Biochemist: The target is a cytochrome b5 domain-containing protein from a Myxococcales bacterium.

Target sequence: MGLLDKIVQNTKFVAKAVRAATRERVQPAPREPLPKGEARDYTADELRGYDGSDKTRPVLLAIEGRVFDVTHGRSFYGKGGPYEMFAGRECAVALAKMSFDEADVHGDTSVLDDFERGKLNDWLETFEGKYVELGKLVS

Starting nanobody, numbered sequentially along the chain: DVQLVESGGGLVQPGGSLRLSCAASESISEDELMAWYRQGPGEQRELVAVIESESLILYADSVKGRFTISRDNAKNMVYLLMSNLRPEDTAVYYCNRGGSEPWGQGTQVTVSS

The two are predicted to dock like this:
């Protein structure tokens, strides 16, 4: 049992290392560092500038006025991704209502019932674990 | 290199139900977003439902309350349970990993009396 497990683990390690080394041998076009959001408060107008349309900028969004840097999730939140409508916006109500419709992309949580509030809390717990919180959405 | 194969489509009367299945060729990470899209005649492909976990699910307004997305990572499956089907739900349905190429062949759903 232990010998087979060691062989499997060594094979996975070698395959990962080969894949990494292959990527390193490829000379990419000039690259910029992955953008990072600044730890500060943002206005709604500023936040809209981080909607994923400019790949040299971070991708940000807000949930109940808490601003998160979702740049590491650009495949989801960037243009073409399934969550693209949330980038650069306050989206608490859409998440709470399990909706990606434009009319629900806003922050007026007074419209939520207890079930929807529970869903919003599930999303917030996930964001708190996956993404850096930068500050508050002000104004 | 995960391959996704859709199945479970068919002809159904209005008000009927179908369960679509999406078989993955290998394990799907629990962090991986899975989605169902559909494309009606002469229309662009549109997002129908998204699942990241059992508690992180989104739906298009047009299907909310009628469709249920789920996943069974132990079986490498994603499902779409469609209830109270209407003619407007007629489309080819696609399972996909967050809108990324490549797309499968899809499974046809036709709602007609």
């Amino acid at each position: 049992m232990g010998l087979l497990d060691k062989i499997v683990q060594n094979t996975k390690f070698v395959a990962k290392a080969v894949r990494a080394a292959t990527r390193e041998r490829v000379q990419p076009a000039p690259r910029e560092p992955l953008p990072k959001g600044e730890a500060r408060d943002y206005t709604a107008d500023e936040l809209r500038g981080y909607d994923g349309s400019d790949k040299t900028r971070p991708v940000l969004l807000a949930i109940e006025g808490r601003v998160f840097d979702v740049t590491h999730g650009r495949s989801f939140y960037g243009k073409g991704g399934p969550y693209e409508m949330f980038a650069g916006r306050e989206c608490a109500v859409a998440l709470a209502k399990m909706s990606f419709d434009e009319a629900d992309v806003h922050g007026d949580t007074s419209v939520l019932d207890d079930f929807e509030r529970g869903k919003l809390n599930d999303w917030l717990e996930t964001f708190e674990g996956k993404y850096v919180e930068l500050g508050k959405l002000v104004s | 290199d995960v391959q996704l194969v859709e199945s479970g489509g068919g002809l159904v009367q209005p008000g009927g139900s179908l369960r679509l299945s999406c078989a993955a060729s290998e394990s799907i990470s629990e962090d991986e977003l899975m989605a169902w899209y559909r494309q009606g005649p002469g229309e662009q492909r549109e997002l129908v439902a998204v699942i990241e976990s059992e508690s992180l699910i989104l739906y298009a307004d047009s299907v909310k309350g009628r469709f249920t997305i789920s996943r069974d990572n132990a079986k490498n499956m994603v499902y779409l349970l469609m209830s109270n089907l209407r003619p407007e739900d007629t489309a080819v349905y696609y399972c996909n990993r967050g809108g990324s190429e490549p797309w499968g062949q899809g499974t046809q759903v036709t709602v007609s009396s």

Structural biologist: Every structure and outcome here comes from computational prediction, and none from measurement.

Biochemist: The first trial is M34I, in the binder's CDR1. What happens?

Structural biologist: It comes out ahead in the prediction and becomes the running best. Neither methionine nor isoleucine makes a consistent contact with the target here, so the contacts don't explain the gain.

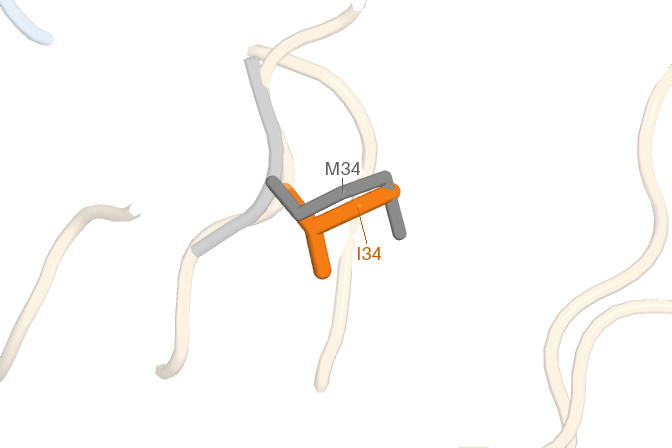
M34I, with the old binder laid onto the new pose, the old side chain gray and the new one orange; target residues, blue in close-ups, are too distant to draw. Only one of the repeated predictions is pictured each time, with dashes for its possible hydrogen bonds; the description keeps to bonds found in a majority of the models.

Biochemist: What about S29W in CDR1 with L58I in CDR2?

Structural biologist: Predicted binding is far weaker, and both edits are dropped. Binder S29 has no regular partner, whereas L58 nestles among target Y83, F86, L95, M98, F100 and W123. The variant cannot be placed reliably on the target. Isoleucine branches closer to the backbone and may fit that hydrophobic pocket poorly, but the bulky tryptophan could also be responsible.

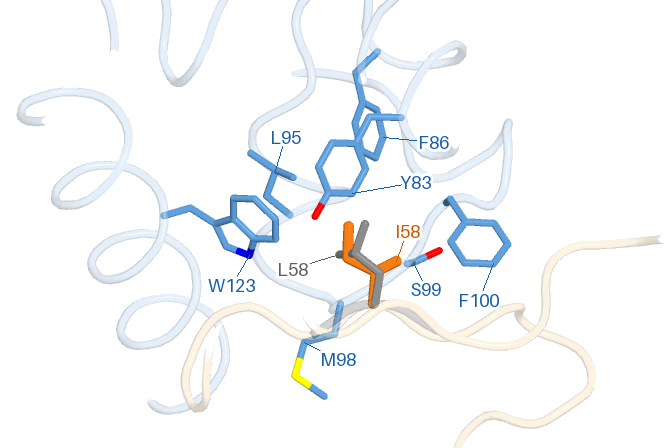
L58I laid onto the earlier design's pose, among target Y83, F86, L95, M98, F100 and W123.

Biochemist: How does L56Y, also in CDR2, fare?

Structural biologist: It is predicted to be very damaging, so leucine stays. Binder L56 lies against D122, W123 and T126 on a target helix, and with tyrosine no convincing binding arrangement emerges. The site probably suits a compact aliphatic side chain better than a large ring with a polar tip.

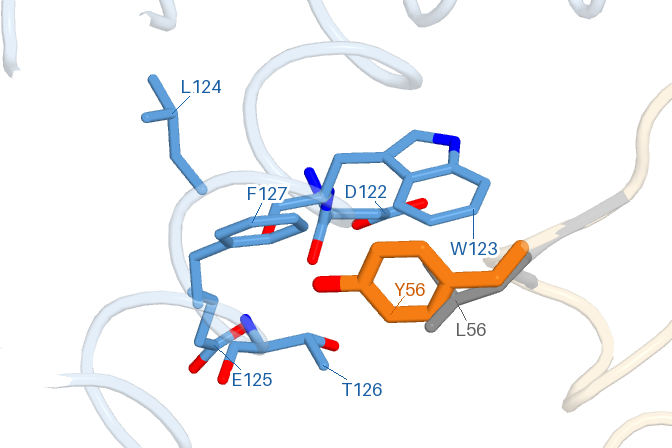
L56Y laid onto the earlier design's pose, beside target residues D122 to F127.

Biochemist: And L33A, in CDR1?

Structural biologist: That comes out behind in the prediction and is not kept. Binder L33 reaches target F76, P82 and Y83, while alanine reaches only F76. Binder D31 gains contact with target K130, including a backbone hydrogen bond, but this apparently cannot make up for covering less of those rings.

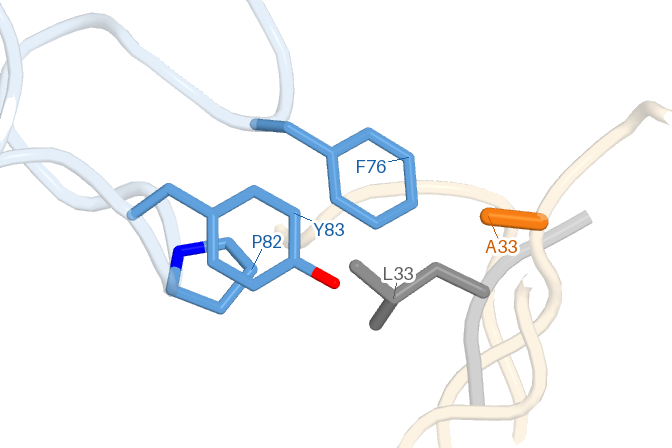
L33A with target F76, P82 and Y83.

Biochemist: Suppose L33P is paired with G99S in CDR3?

Structural biologist: The pair is expected to enhance affinity, and joins M34I in the running best. Binder P33 holds on to target F76 and Y83, while binder V50 picks up target P82 and binder E32 meets target F76. Binder G99 only grazes target G80; serine rests against it and forms a backbone-to-backbone hydrogen bond with target S75. Binder D31 also gains a backbone hydrogen bond to target K130, though binder S55 leaves target D122. Proline may stiffen its loop while serine extends the interface, but neither can be credited alone.

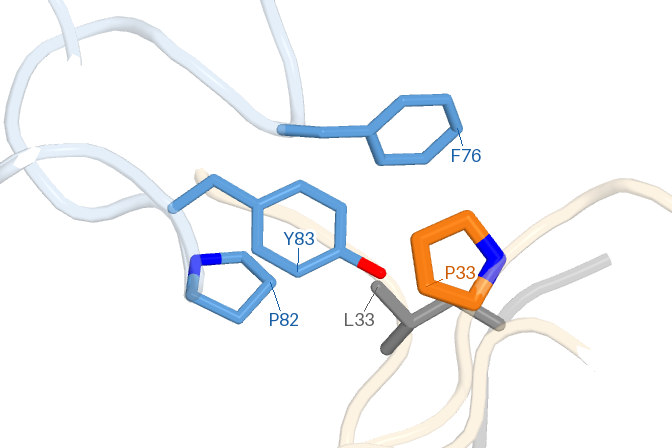
L33P with target F76, P82 and Y83.

Biochemist: What do S100D and E101D do in the binder's CDR3?

Structural biologist: They are predicted to be tolerated, with no clear gain, so the running best stands. Neither original residue engages the target steadily. The binder's new D100 just brushes target S75 and its D101 remains uninvolved, which fits positions at the margin of the interface.

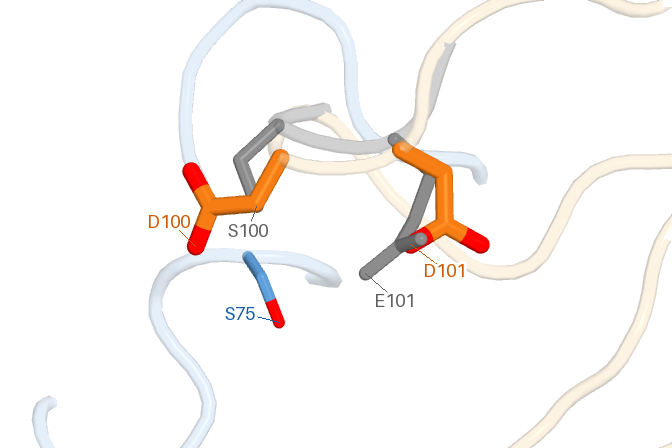
Binder edits S100D and E101D with target S75.

Biochemist: The next trial combines E52Q in CDR2 with G98N in CDR3. How does it compare?

Structural biologist: Predicted binding is stronger, and both edits are carried forward. Binder Q52 keeps glutamate's hydrogen bond to target Y83, but gives up the salt bridge with target K130 and the contact with W123. Binder G98 only skims target S75 and P82, whereas asparagine hydrogen-bonds to the S75 backbone. Binder P33, S55 and I57 also gain contacts with target P82, D122 and M98, respectively. The salt bridge seems dispensable in this combination, though the two edits' contributions can't be separated.

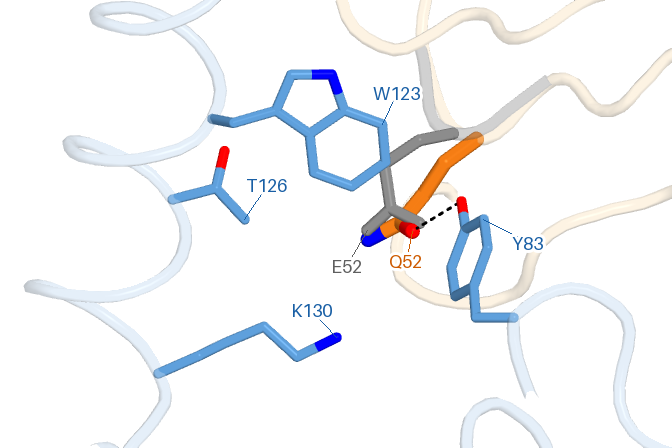
E52Q with target Y83, W123, T126 and K130.

Biochemist: What follows from Q52K with S55T?

Structural biologist: The variant falls far behind in the prediction and is discarded. In the running best, binder Q52 bonds to target Y83 and binder S55 touches target D122; the variant has no trustworthy placement to compare. Lysine might be repelled by the nearby target K130, or threonine's extra methyl might crowd the helix.

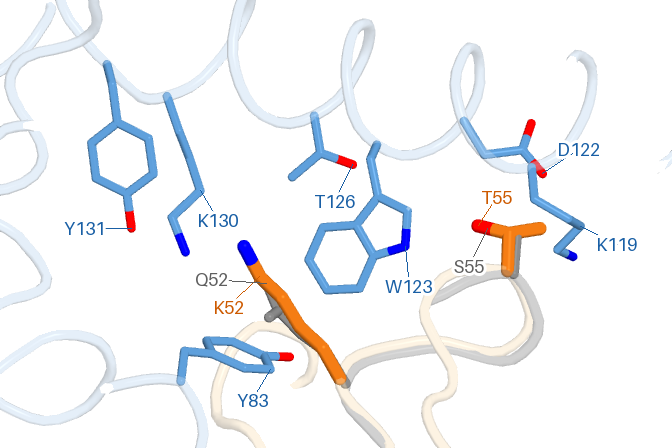
Q52K and S55T laid onto the earlier design's pose, with target Y83, K119, D122, W123, T126 and K130.

Biochemist: And D31Q in CDR1 together with L56K?

Structural biologist: They are expected to reduce affinity sharply, so neither stays. Binder D31 makes only glancing contact with target F76 and K130, while binder L56 covers target D122, W123 and T126. How the variant would sit is uncertain. Lysine could in principle pair with target D122, but losing leucine's hydrophobic fit may cost more, in line with L56Y. D31Q may contribute too.

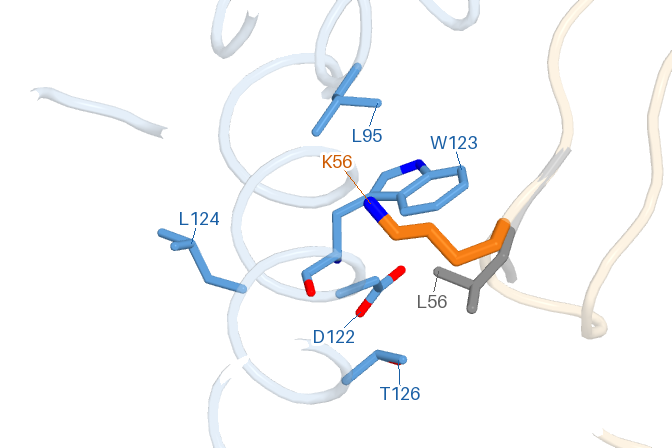
L56K laid onto the earlier design's pose, with target L95, D122, W123, L124 and T126.

Biochemist: What if two binder serines become alanine, S29A and S55A?

Structural biologist: Predicted binding is essentially unchanged, and the serines are retained. Binder position 29 still has no steady partner. Binder A55 keeps serine's contact with target D122 and adds a backbone hydrogen bond to target K119, while binder D31 forms a salt bridge with target K130. Extra polar contacts need not bring a net benefit, perhaps because water competes for them.

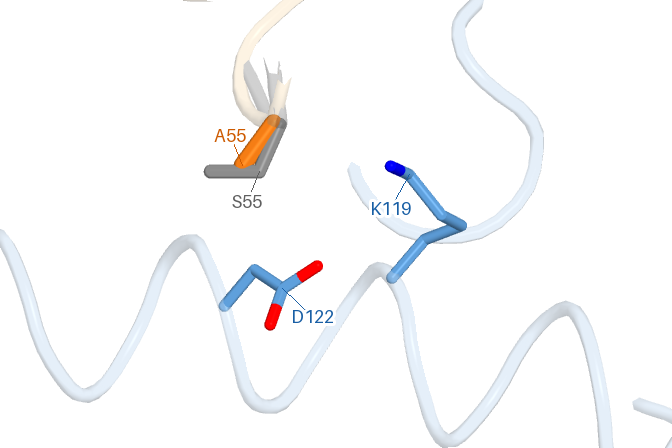
S55A with target K119 and D122.

Biochemist: How about P33V with N98T?

Structural biologist: This pair is predicted to be damaging and is left out. Valine meets target F76, P82 and Y83, just as proline does, but neighbouring binder E32 loses target F76. Binder T98 only brushes target S75, without asparagine's hydrogen bond. Either an altered CDR1 shape or threonine's shorter reach could account for the decline.

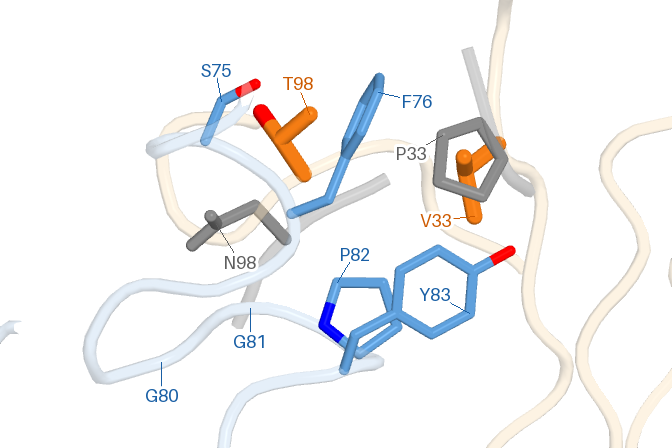
P33V and N98T with target S75, F76, G80, G81, P82 and Y83.

Biochemist: What does D31Y do on its own?

Structural biologist: Predicted binding is much weaker, so aspartate remains. Both side chains make only light contact with target F76 and K130, and the differences appear in CDR3. Binder N98 trades its hydrogen bond to target S75 for packing against S75 and F76. Binder S99 loses the hydrogen bonds it has to target G80 in the running best, bonding to the S75 backbone instead. The effect may be indirect, and the local contacts don't explain its size.

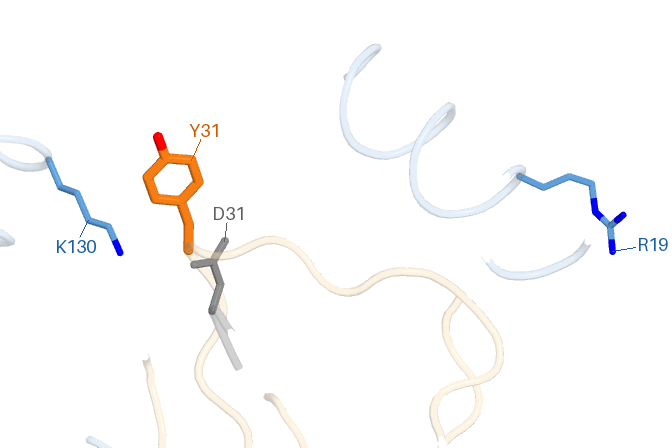
D31Y with target R19 and K130.

Biochemist: And V50P with Q52L, both in CDR2?

Structural biologist: They come out about level in the prediction, leaving the running best as it is. Binder P50 keeps target Y83 but loses P82, and binder L52 exchanges the hydrogen bond to target Y83 for contact with W123. Binder S55 also parts from target D122, and binder N98 loses its bond to target S75. New hydrophobic contact may offset these losses, and neither hydrogen bond looks indispensable.

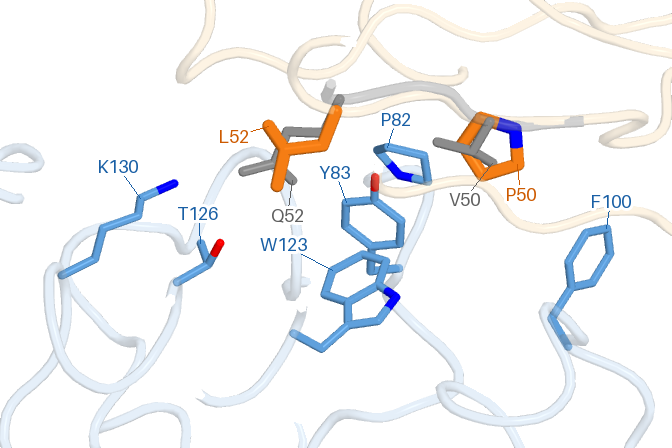
Q52L and V50P with target P82, Y83, F100, W123, T126 and K130.

Biochemist: What is the effect of I57V in the same loop?

Structural biologist: It is predicted to be neutral and is not adopted. Binder I57 leans on target M98, while the shorter valine merely grazes M98 and W123, and binder S55 loses target D122. Those contacts seem to matter little.

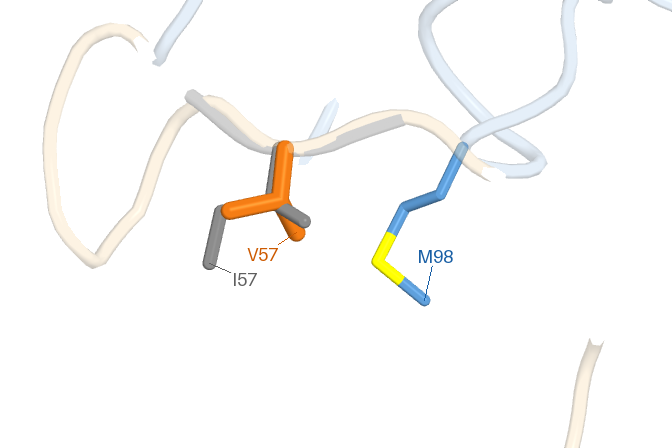
I57V with target M98.

Biochemist: How does the binder fare with P33Y and S100V?

Structural biologist: It comes out far behind in the prediction, and both edits are set aside. Binder Y33 touches target F76 and P82 but loses Y83, and binder V100 lacks serine's faint contact with target G80. The nanobody shifts, bringing its V50 against target F100. Binder E32 leaves target F76, and binder N98 and S99 lose hydrogen bonds to target S75 and G80, respectively. Tyrosine may be too large for proline's place, although S100V could share the blame.

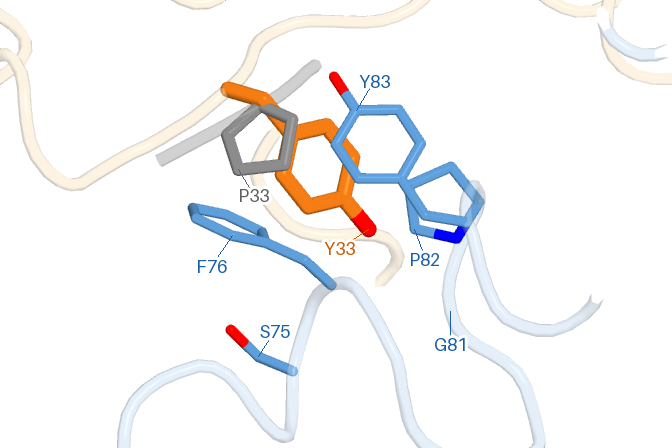
P33Y with target S75, F76, G81, P82 and Y83.

Biochemist: Which design is best overall?

Structural biologist: The one carrying L33P, M34I, E52Q, G98N and G99S. It comes out far ahead of the start in the prediction, with a confidently modelled interface.

Final sequence: DVQLVESGGGLVQPGGSLRLSCAASESISEDEPIAWYRQGPGEQRELVAVIQSESLILYADSVKGRFTISRDNAKNMVYLLMSNLRPEDTAVYYCNRNSSEPWGQGTQVTVSS

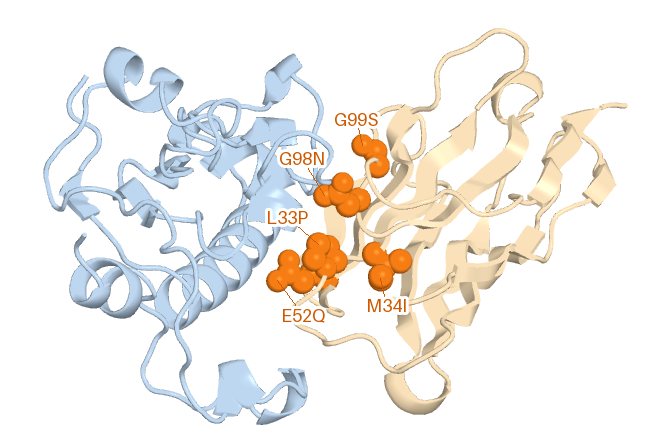
The whole final complex, with the target pale blue, the binder pale orange and side chains that differ from the start as orange spheres.

Biochemist: So what does this target want from a binder?

Structural biologist: The predictions favor a hydrophobic centre in CDR2, with binder L58 in the pocket around target Y83, F100 and W123, and binder L56 against the helix bearing W123. Alongside, binder Y59 pairs backbones with target M98, and framework residues L47 and A60 rest on target F100.

Over target F76, P82 and Y83, they favor a compact nonpolar residue at binder position 33, with proline in the best combination. Around it, they favor binder D31 and I34, an uncharged residue at 52, and small polar residues at 98 and 99 that can bond to the target backbone at S75 and G80. Several of these preferences rest on paired edits.

They disfavor tyrosine at binder 31 or 56 and alanine at 33. With less certainty, because other edits accompany them, they also argue against lysine at 52 or 56, isoleucine at 58, and valine or tyrosine at 33.